A nanobody against a putative transcriptional regulator

The surface covered by this nanobody combined parts of several helices, a short loop and neighboring strands, with a mixture of charged, polar and hydrophobic side chains. It belonged to a putative transcriptional regulator from the Terrabacteria group. All structures and binding effects described here were computed, not measured in a laboratory.

Target sequence: MRELFHPTAEQMCLSTVLNALGDPTRLQIIKNLAHQEETTCACCNIDLTKSALSHHFKVLRESGIINVRIEGKQRFMSIRYDELDARFPGLLESVIRSI

Starting nanobody sequence: EVQLVESGGGVVQPGRSLRLSCAASGFSFSFRAMHWVRQAPGKGLEWIGYIDGKGDTNYNPSLKSLVTISRDDSTNTLYLQMNSLRAEDTAIYYCAKLEGGRRISTDPDEFAYWGKGTLVTVSS

In silico complex, binder last:
């Protein structure tokens, strides 16, 4: 199965991360993923088409904020806590607390 | 730098209870699932259970009736309560966590960060 693009920690860029977080839908996705490791249930309280949601997941993934792992027909999503904490200390925690 | 430090081990009599602690630092503890693992003398690693950032627990079915995992996010401390201890519960007890951004796993070979462990000896 083809691997999705995920930037390395060194490839993460603050402006790209902030841009990815600057959207109400993507903040709700982050809220849904917060405080847990990996889940297929990232779309709670989001009323969008599958293609619109796919766009938001792609933006979050390509910025480095989330990991998406494909297993069969399911997509498992998680926040990249360790890498984000290492690259941008305190950023993600402040954002999540403010949602 | 991630640091995990277990404490509370020692020699206890059979039938007694014991509470172990794990002090955590160097990461956002409240967001992360935390695990307990033990290793009895001459045995492999045995996963005990986890508690996630929301406080939900999942236990090894063979140990579920004997243990309770809890956490205090204000002090960054993970706990393992063990009840009705028996000689076979003698082991080194470790707290552990996965590398971030990975699926949760109960296989100790996949844990990225470990404490030094605390020894529990159940003996009369």
């Amino acid at each position: 199965m083809r691997e999705l693009f995920h930037p390395t920690a060194e490839q993460m860029c603050l402006s790209t991360v902030l841009n990815a977080l600057g959207d109400p839908t993507r903040l709700q996705i982050i809220k849904n993923l917060a405080h847990q490791e990996e889940t297929t249930c990232a779309c709670c309280n989001i009323d969008l088409t599958k293609s619109a949601l796919s766009h938001h997941f792609k933006v979050l993934r390509e910025s480095g904020i989330i990991n998406v792992r494909i297993e069969g027909k399911q997509r498992f999503m998680s926040i990249r806590y360790d890498e984000l904490d290492a690259r941008f200390p305190g950023l993600l925690e402040s954002v999540i607390r403010s949602i | 730098e991630v640091q995990l430090v277990e404490s509370g081990g020692g020699v206890v009599q059979p039938g007694r209870s014991l509470r172990l602690s794990c002090a955590a630092s160097g990461f956002s503890f409240s967001f992360r699932a935390m695990h307990w693992v033990r290793q009895a003398p001459g045995k492999g690693l045995e996963w005990i259970g986890y508690i996630d950032g929301k406080g939900d627990t999942n236990y090894n079915p063979s140990l579920k009736s004997l243990v309770t995992i809890s956490r205090d996010d204000s002090t960054n401390t993970l706990y393992l309560q063990m009840n009705s201890l028996r000689a076979e519960d003698t082991a080194i007890y470790y707290c552990a966590k996965l590398e971030g951004g990975r699926r949760i796993s109960t296989d100790p070979d996949e844990f990225a960060y470990w404490g030094k462990g605390t020894l529990v000896t159940v003996s009369s």

Residues are numbered sequentially along each chain, not by an antibody scheme, and CDR1, CDR2 and CDR3 are the binder's recognition loops. Each variant carried a substitution in the best binder so far, the incumbent, and was compared with it.

K97->A, at the base of CDR3, was predicted to impair binding. The lysine had formed a salt bridge with target D82, and the alanine variant could not be placed reliably on the target. Loss of that charge pair was the likely cause.

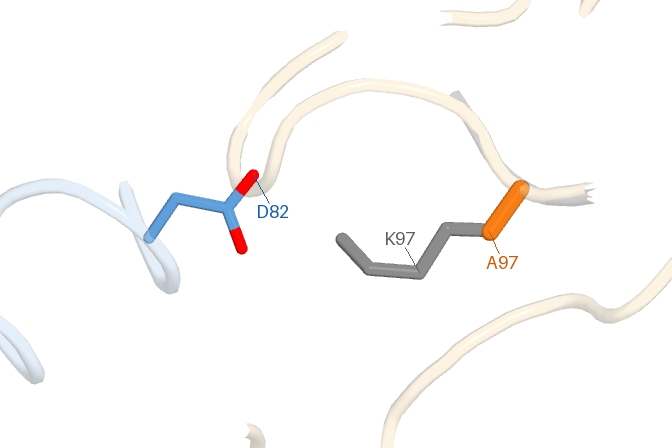
K97->A beside target D82, with the variant laid onto the earlier pose, the old side chain gray, the new one orange and the target blue. Here and below, any dashes link polar atoms that lie close in one sampled model; the description keeps to bonds found in a majority of the models.

With K54->D in CDR2, predicted binding was reduced. The lysine had rested against target H35, and their backbones had shared a hydrogen bond. No dependable pose emerged with aspartate, whose short side chain may have suited this loop poorly.

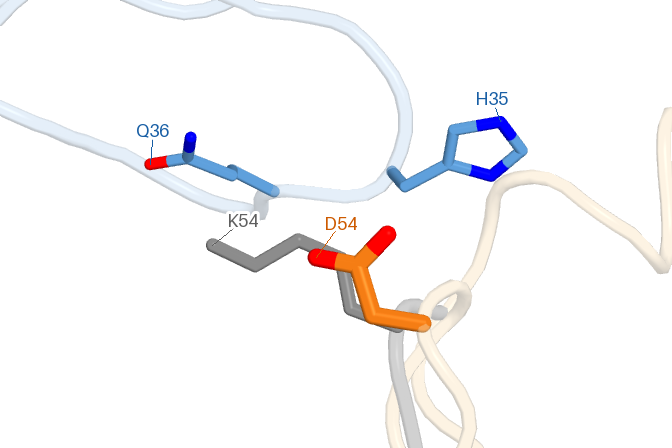
K54->D with target H35 and Q36.

Y113->N, at the end of CDR3, was predicted to be tolerated. The tyrosine had only grazed target D82, and asparagine made no lasting contact, suggesting that the ring contributed little. The incumbent stayed.

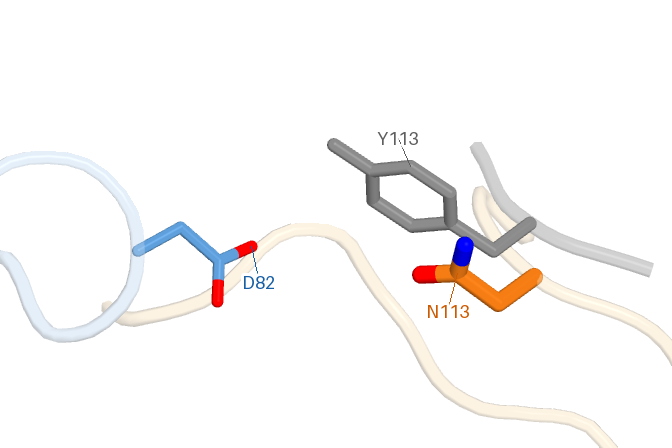
Y113->N near target D82.

L98->Q in CDR3 was predicted to improve binding greatly, and this variant became the incumbent. Leucine had made no consistent contact, while glutamine just reached target E37. More changed elsewhere: the backbone of binder S28 gained a hydrogen bond to target D85, binder R102 paired backbones with target E38, and binder R103 settled against target F76. A neutral polar side chain may therefore have helped indirectly, by seating the loops better.

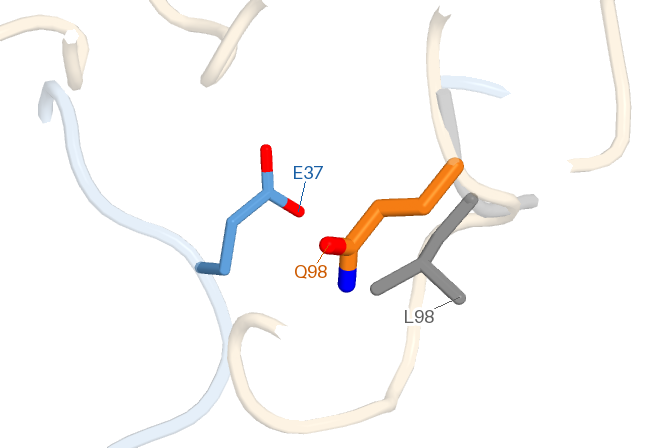
L98->Q near target E37.

Q98->D was predicted to be severely damaging. The light contact with target E37 gave way to a complex with no reliable arrangement. Aspartate plausibly brought a repelling charge near that glutamate, which neither leucine nor glutamine had done.

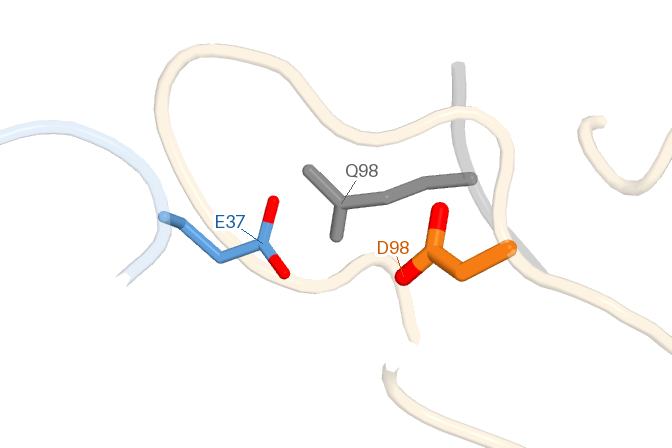
Q98->D with target E37.

G101->Q in CDR3 was predicted to destabilize the complex. Glycine had skimmed target E38 and S78. Glutamine hydrogen-bonded to the backbone of target Q36, paired backbones with E38 and lay against S78 and Y81. However, target E37 lost its salt bridge to binder R32 and its contacts with binder A33, so the added bulk apparently displaced more valuable interactions.

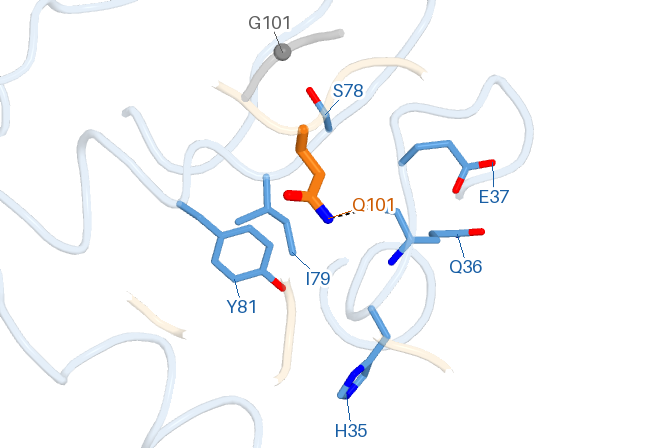
G101->Q among target H35, Q36, E37, S78, I79 and Y81, with the old binder laid onto the new pose.

After A33->R in CDR1, predicted binding was sharply reduced. Arginine kept alanine's packing and backbone hydrogen bond with target E37, but backbone hydrogen bonds disappeared between binder K54 and target H35, and from binder R102 and R103 to target E38. The large side chain probably crowded the neighboring loops.

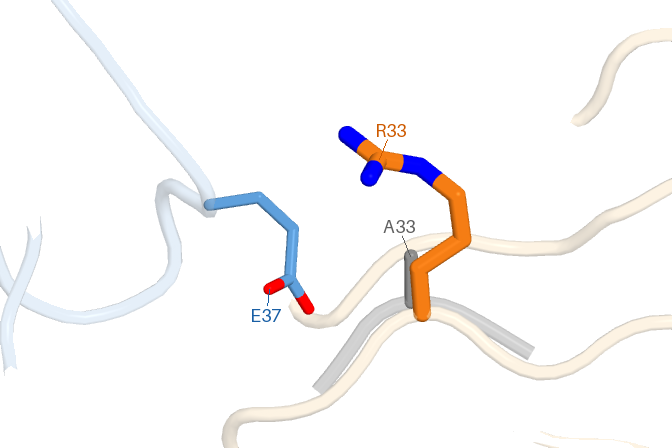
A33->R beside target E37.

E99->K in CDR3 was predicted to be advantageous and was carried forward. Both residues made only marginal contact with target D82, and binder R102 lost its backbone pairing with target E38, so direct contacts did not explain the gain. Charges act at a distance, however, and a positive one may have been more welcome near D82.

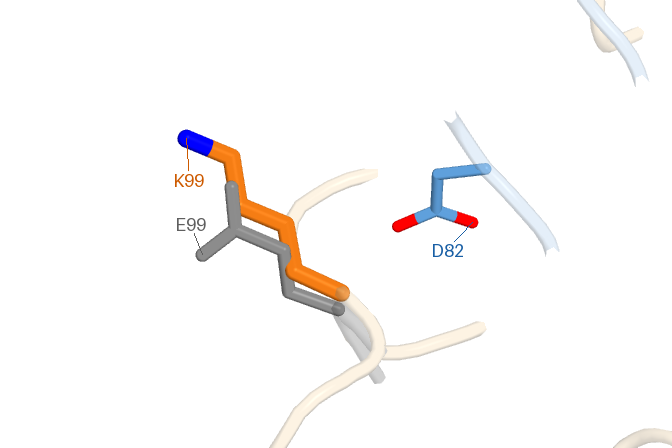
E99->K near target D82.

R102->G in CDR3 was predicted to impair binding. Arginine and glycine alike only brushed target E37 and E38, and a close approach between the positive charges of binder R103 and target R69 disappeared. Neither observation accounted for the result; added flexibility or the lost charge might have.

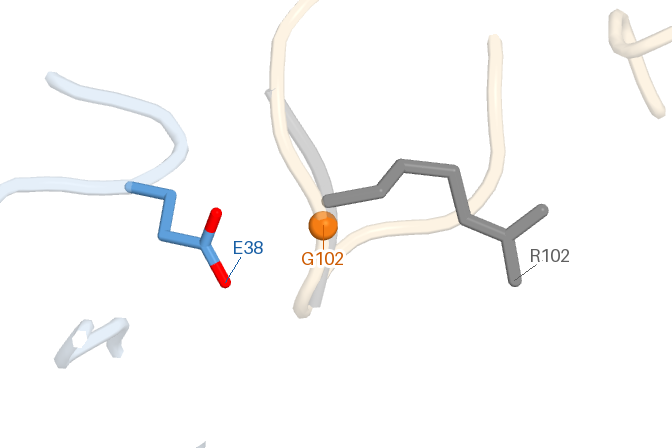
R102->G near target E38.

G101->E was predicted to be damaging. Where glycine had made little contact, glutamate paired backbones with target E38 and leaned on Y81, while binder S30 gained a hydrogen bond to target R97. Yet the new carboxylate sat close to target D82. Repulsion may have contributed, but the setback with neutral glutamine suggested a broader preference for glycine here.

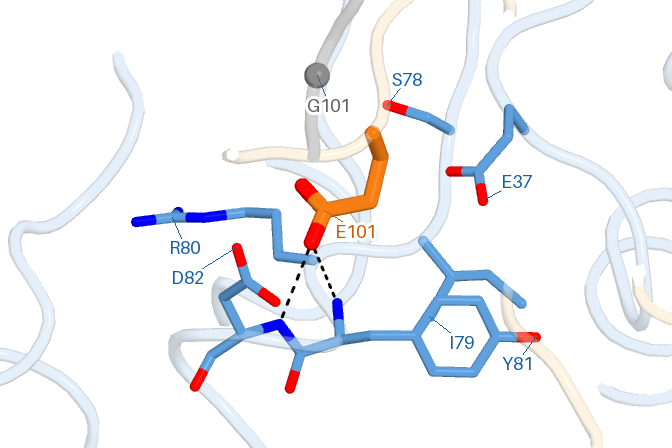
G101->E among target E37, S78, I79, R80, Y81 and D82.

R32->S in CDR1 reduced predicted binding. Arginine had formed salt bridges with target E37 and D82 while lying against Y81, whereas serine offered just a hydrogen bond to Y81. Nearby packing rearranged, and binder S28 lost its hydrogen bonding to target D85. A short, neutral side chain seemed unable to replace the link between the acids.

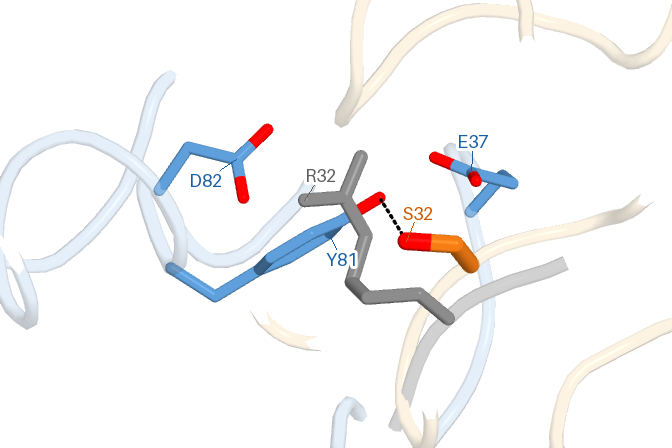
R32->S with target E37, Y81 and D82.

S28->A in CDR1 was predicted to destabilize the complex. Serine had hydrogen-bonded to target D85 through both side chain and backbone, but alanine hardly reached D85 or E93. Removing the hydroxyl apparently loosened the backbone contact too.

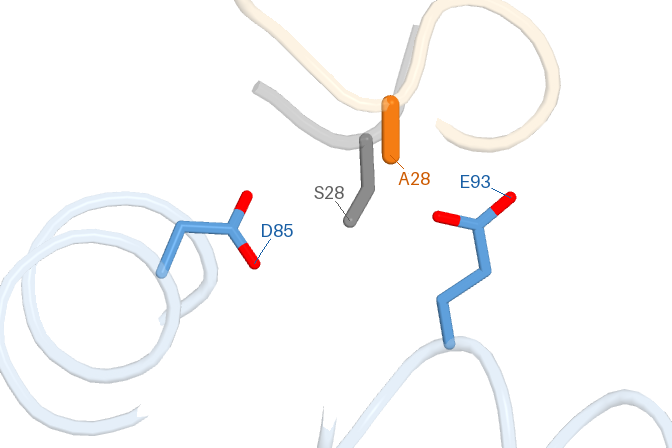
S28->A near target D85 and E93.

With K54->E, predicted binding was improved, giving a new incumbent. Lysine had by then lain against target H35 and Q36, and glutamate kept only H35. In CDR1, binder S28 gained packing with target Y81, binder F31 reached target A34, and binder S30 exchanged a backbone hydrogen bond to target H35 for a hydrogen bond to target R97. These shifts may have supplied the benefit. Negative charge alone was an unlikely explanation, since aspartate had fared worse here, albeit in an earlier design.

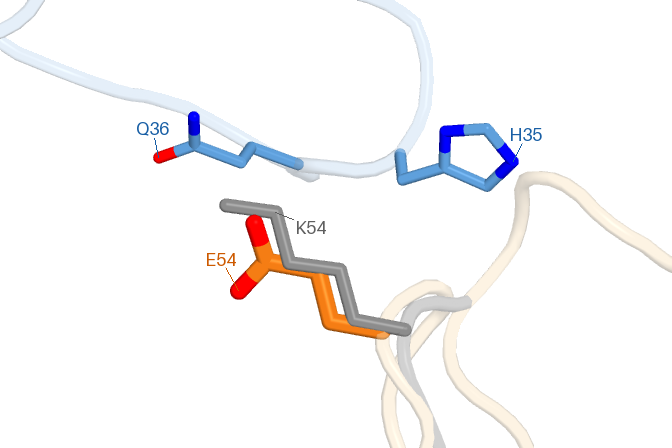
K54->E with target H35 and Q36.

E54->Q left predicted binding essentially unchanged, and glutamate was retained. Packing against target H35 softened to glancing contact with H35 and Q36. Because glutamine resembles glutamate in size but is neutral, this again suggested that the charge was dispensable.

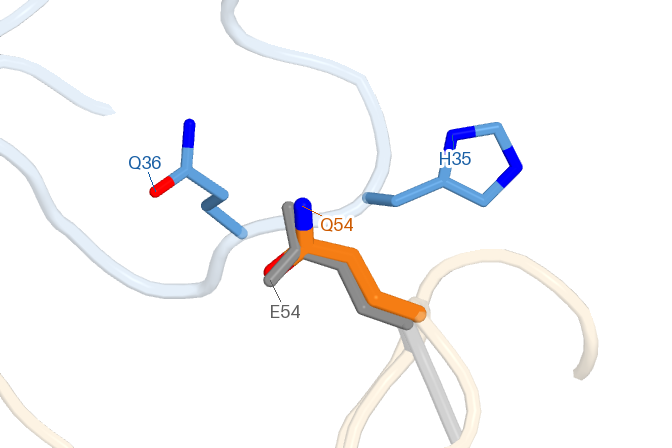
E54->Q with target H35 and Q36.

S30->Y in CDR1 was predicted to impair binding severely. Serine's hydrogen bond to target R97 was replaced by packing against target H35 and R97, with new backbone hydrogen bonds to H35 from the tyrosine and binder G53. The ring may have fitted awkwardly, though the contacts did not explain so large a loss.

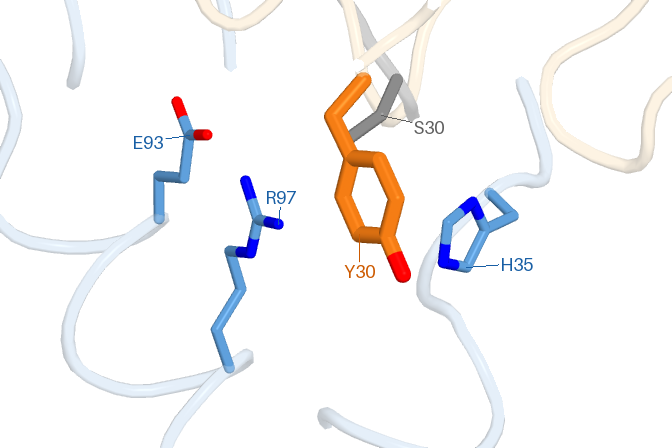
S30->Y among target H35, E93 and R97.

R103->Y in CDR3 was predicted to destabilize the complex greatly. Despite lying near the like charge of target R69, arginine had made a salt bridge with target E71, rested on F76 and hydrogen-bonded through its backbone to E38. The tyrosine variant had no trustworthy pose, suggesting that a ring could not replace that combination of reach and charge.

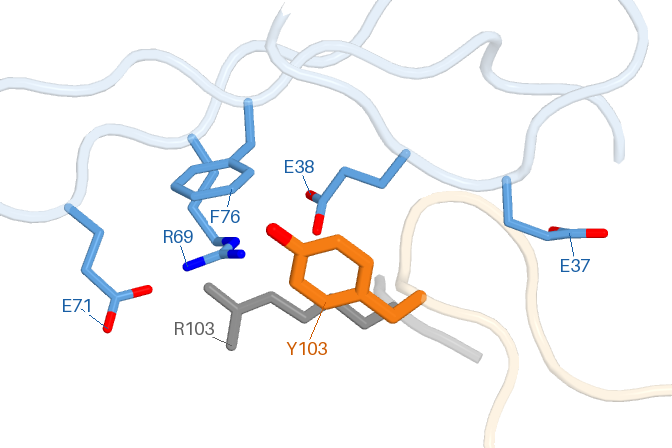
R103->Y among target E37, E38, R69, E71 and F76.

For I104->R in CDR3, predicted binding was much reduced. Isoleucine had fitted against target E37, while arginine only skirted H35 and E37. Compact nonpolar packing seemed to matter more here than an opposite charge.

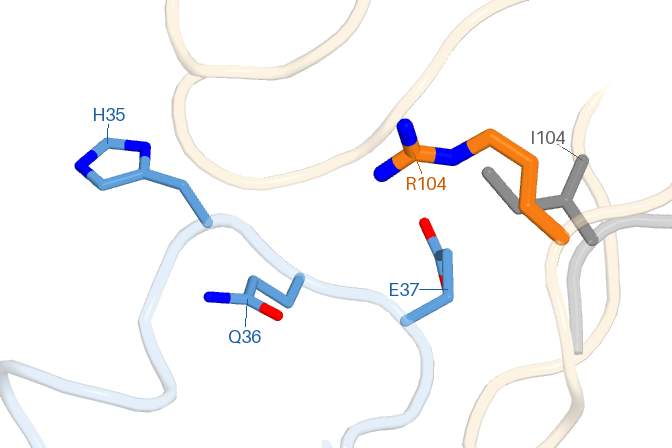
I104->R near target H35, Q36 and E37.

R32->K was predicted to be highly damaging. Although the charge was preserved, no convincing pose remained. Lysine's amine probably could not span target E37 and D82, or lie against Y81, as arginine's broad, flat guanidinium group could.

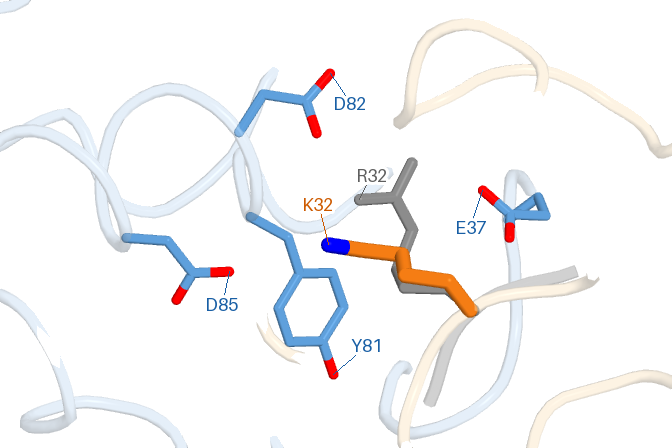
R32->K with target E37, Y81, D82 and D85.

S28->M was predicted to impair binding strongly. Methionine kept serine's packing against target Y81 and also pressed on D85 and E93, but the hydrogen bonding to D85 vanished. As with alanine, the missing hydroxyl was a likely cause, perhaps compounded by nonpolar bulk against the acids.

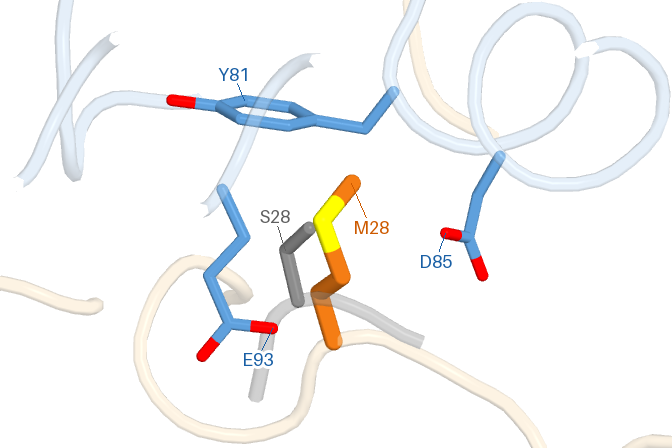
S28->M among target Y81, D85 and E93.

The best design overall carried K54->E/L98->Q/E99->K. It had a confidently modelled interface and was predicted to bind far better than the starting nanobody.

Final sequence: EVQLVESGGGVVQPGRSLRLSCAASGFSFSFRAMHWVRQAPGKGLEWIGYIDGEGDTNYNPSLKSLVTISRDDSTNTLYLQMNSLRAEDTAIYYCAKQKGGRRISTDPDEFAYWGKGTLVTVSS

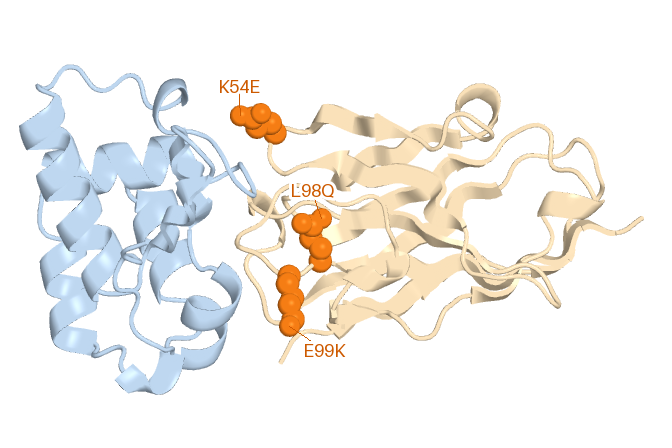
The whole final complex, with the target pale blue, the binder pale orange and the side chains that differ from the start as orange spheres.

The predictions favored a binder that met this target's acids with precisely placed partners: arginine at 32 for target E37 and D82, lysine at 97 for D82, arginine at 103 for E71 and the neighboring F76, and serine at 28 for D85. Serine at 30 suited target R97, and isoleucine at 104 suited packing against target E37. Binder F31 covered target A34, H35, Y81, E93 and I96, and the backbone of binder G100 bonded to target D82, although neither position was varied.

Around that core, the predictions favored glutamine at binder position 98, lysine at 99, arginine at 102 and glutamate or glutamine at 54. They argued against aspartate at 54 or 98, against larger side chains at 28, 30, 33 and 101 even when these added contacts, and against treating positive charge as sufficient, as lysine at 32 and arginine at 33 or 104 illustrated.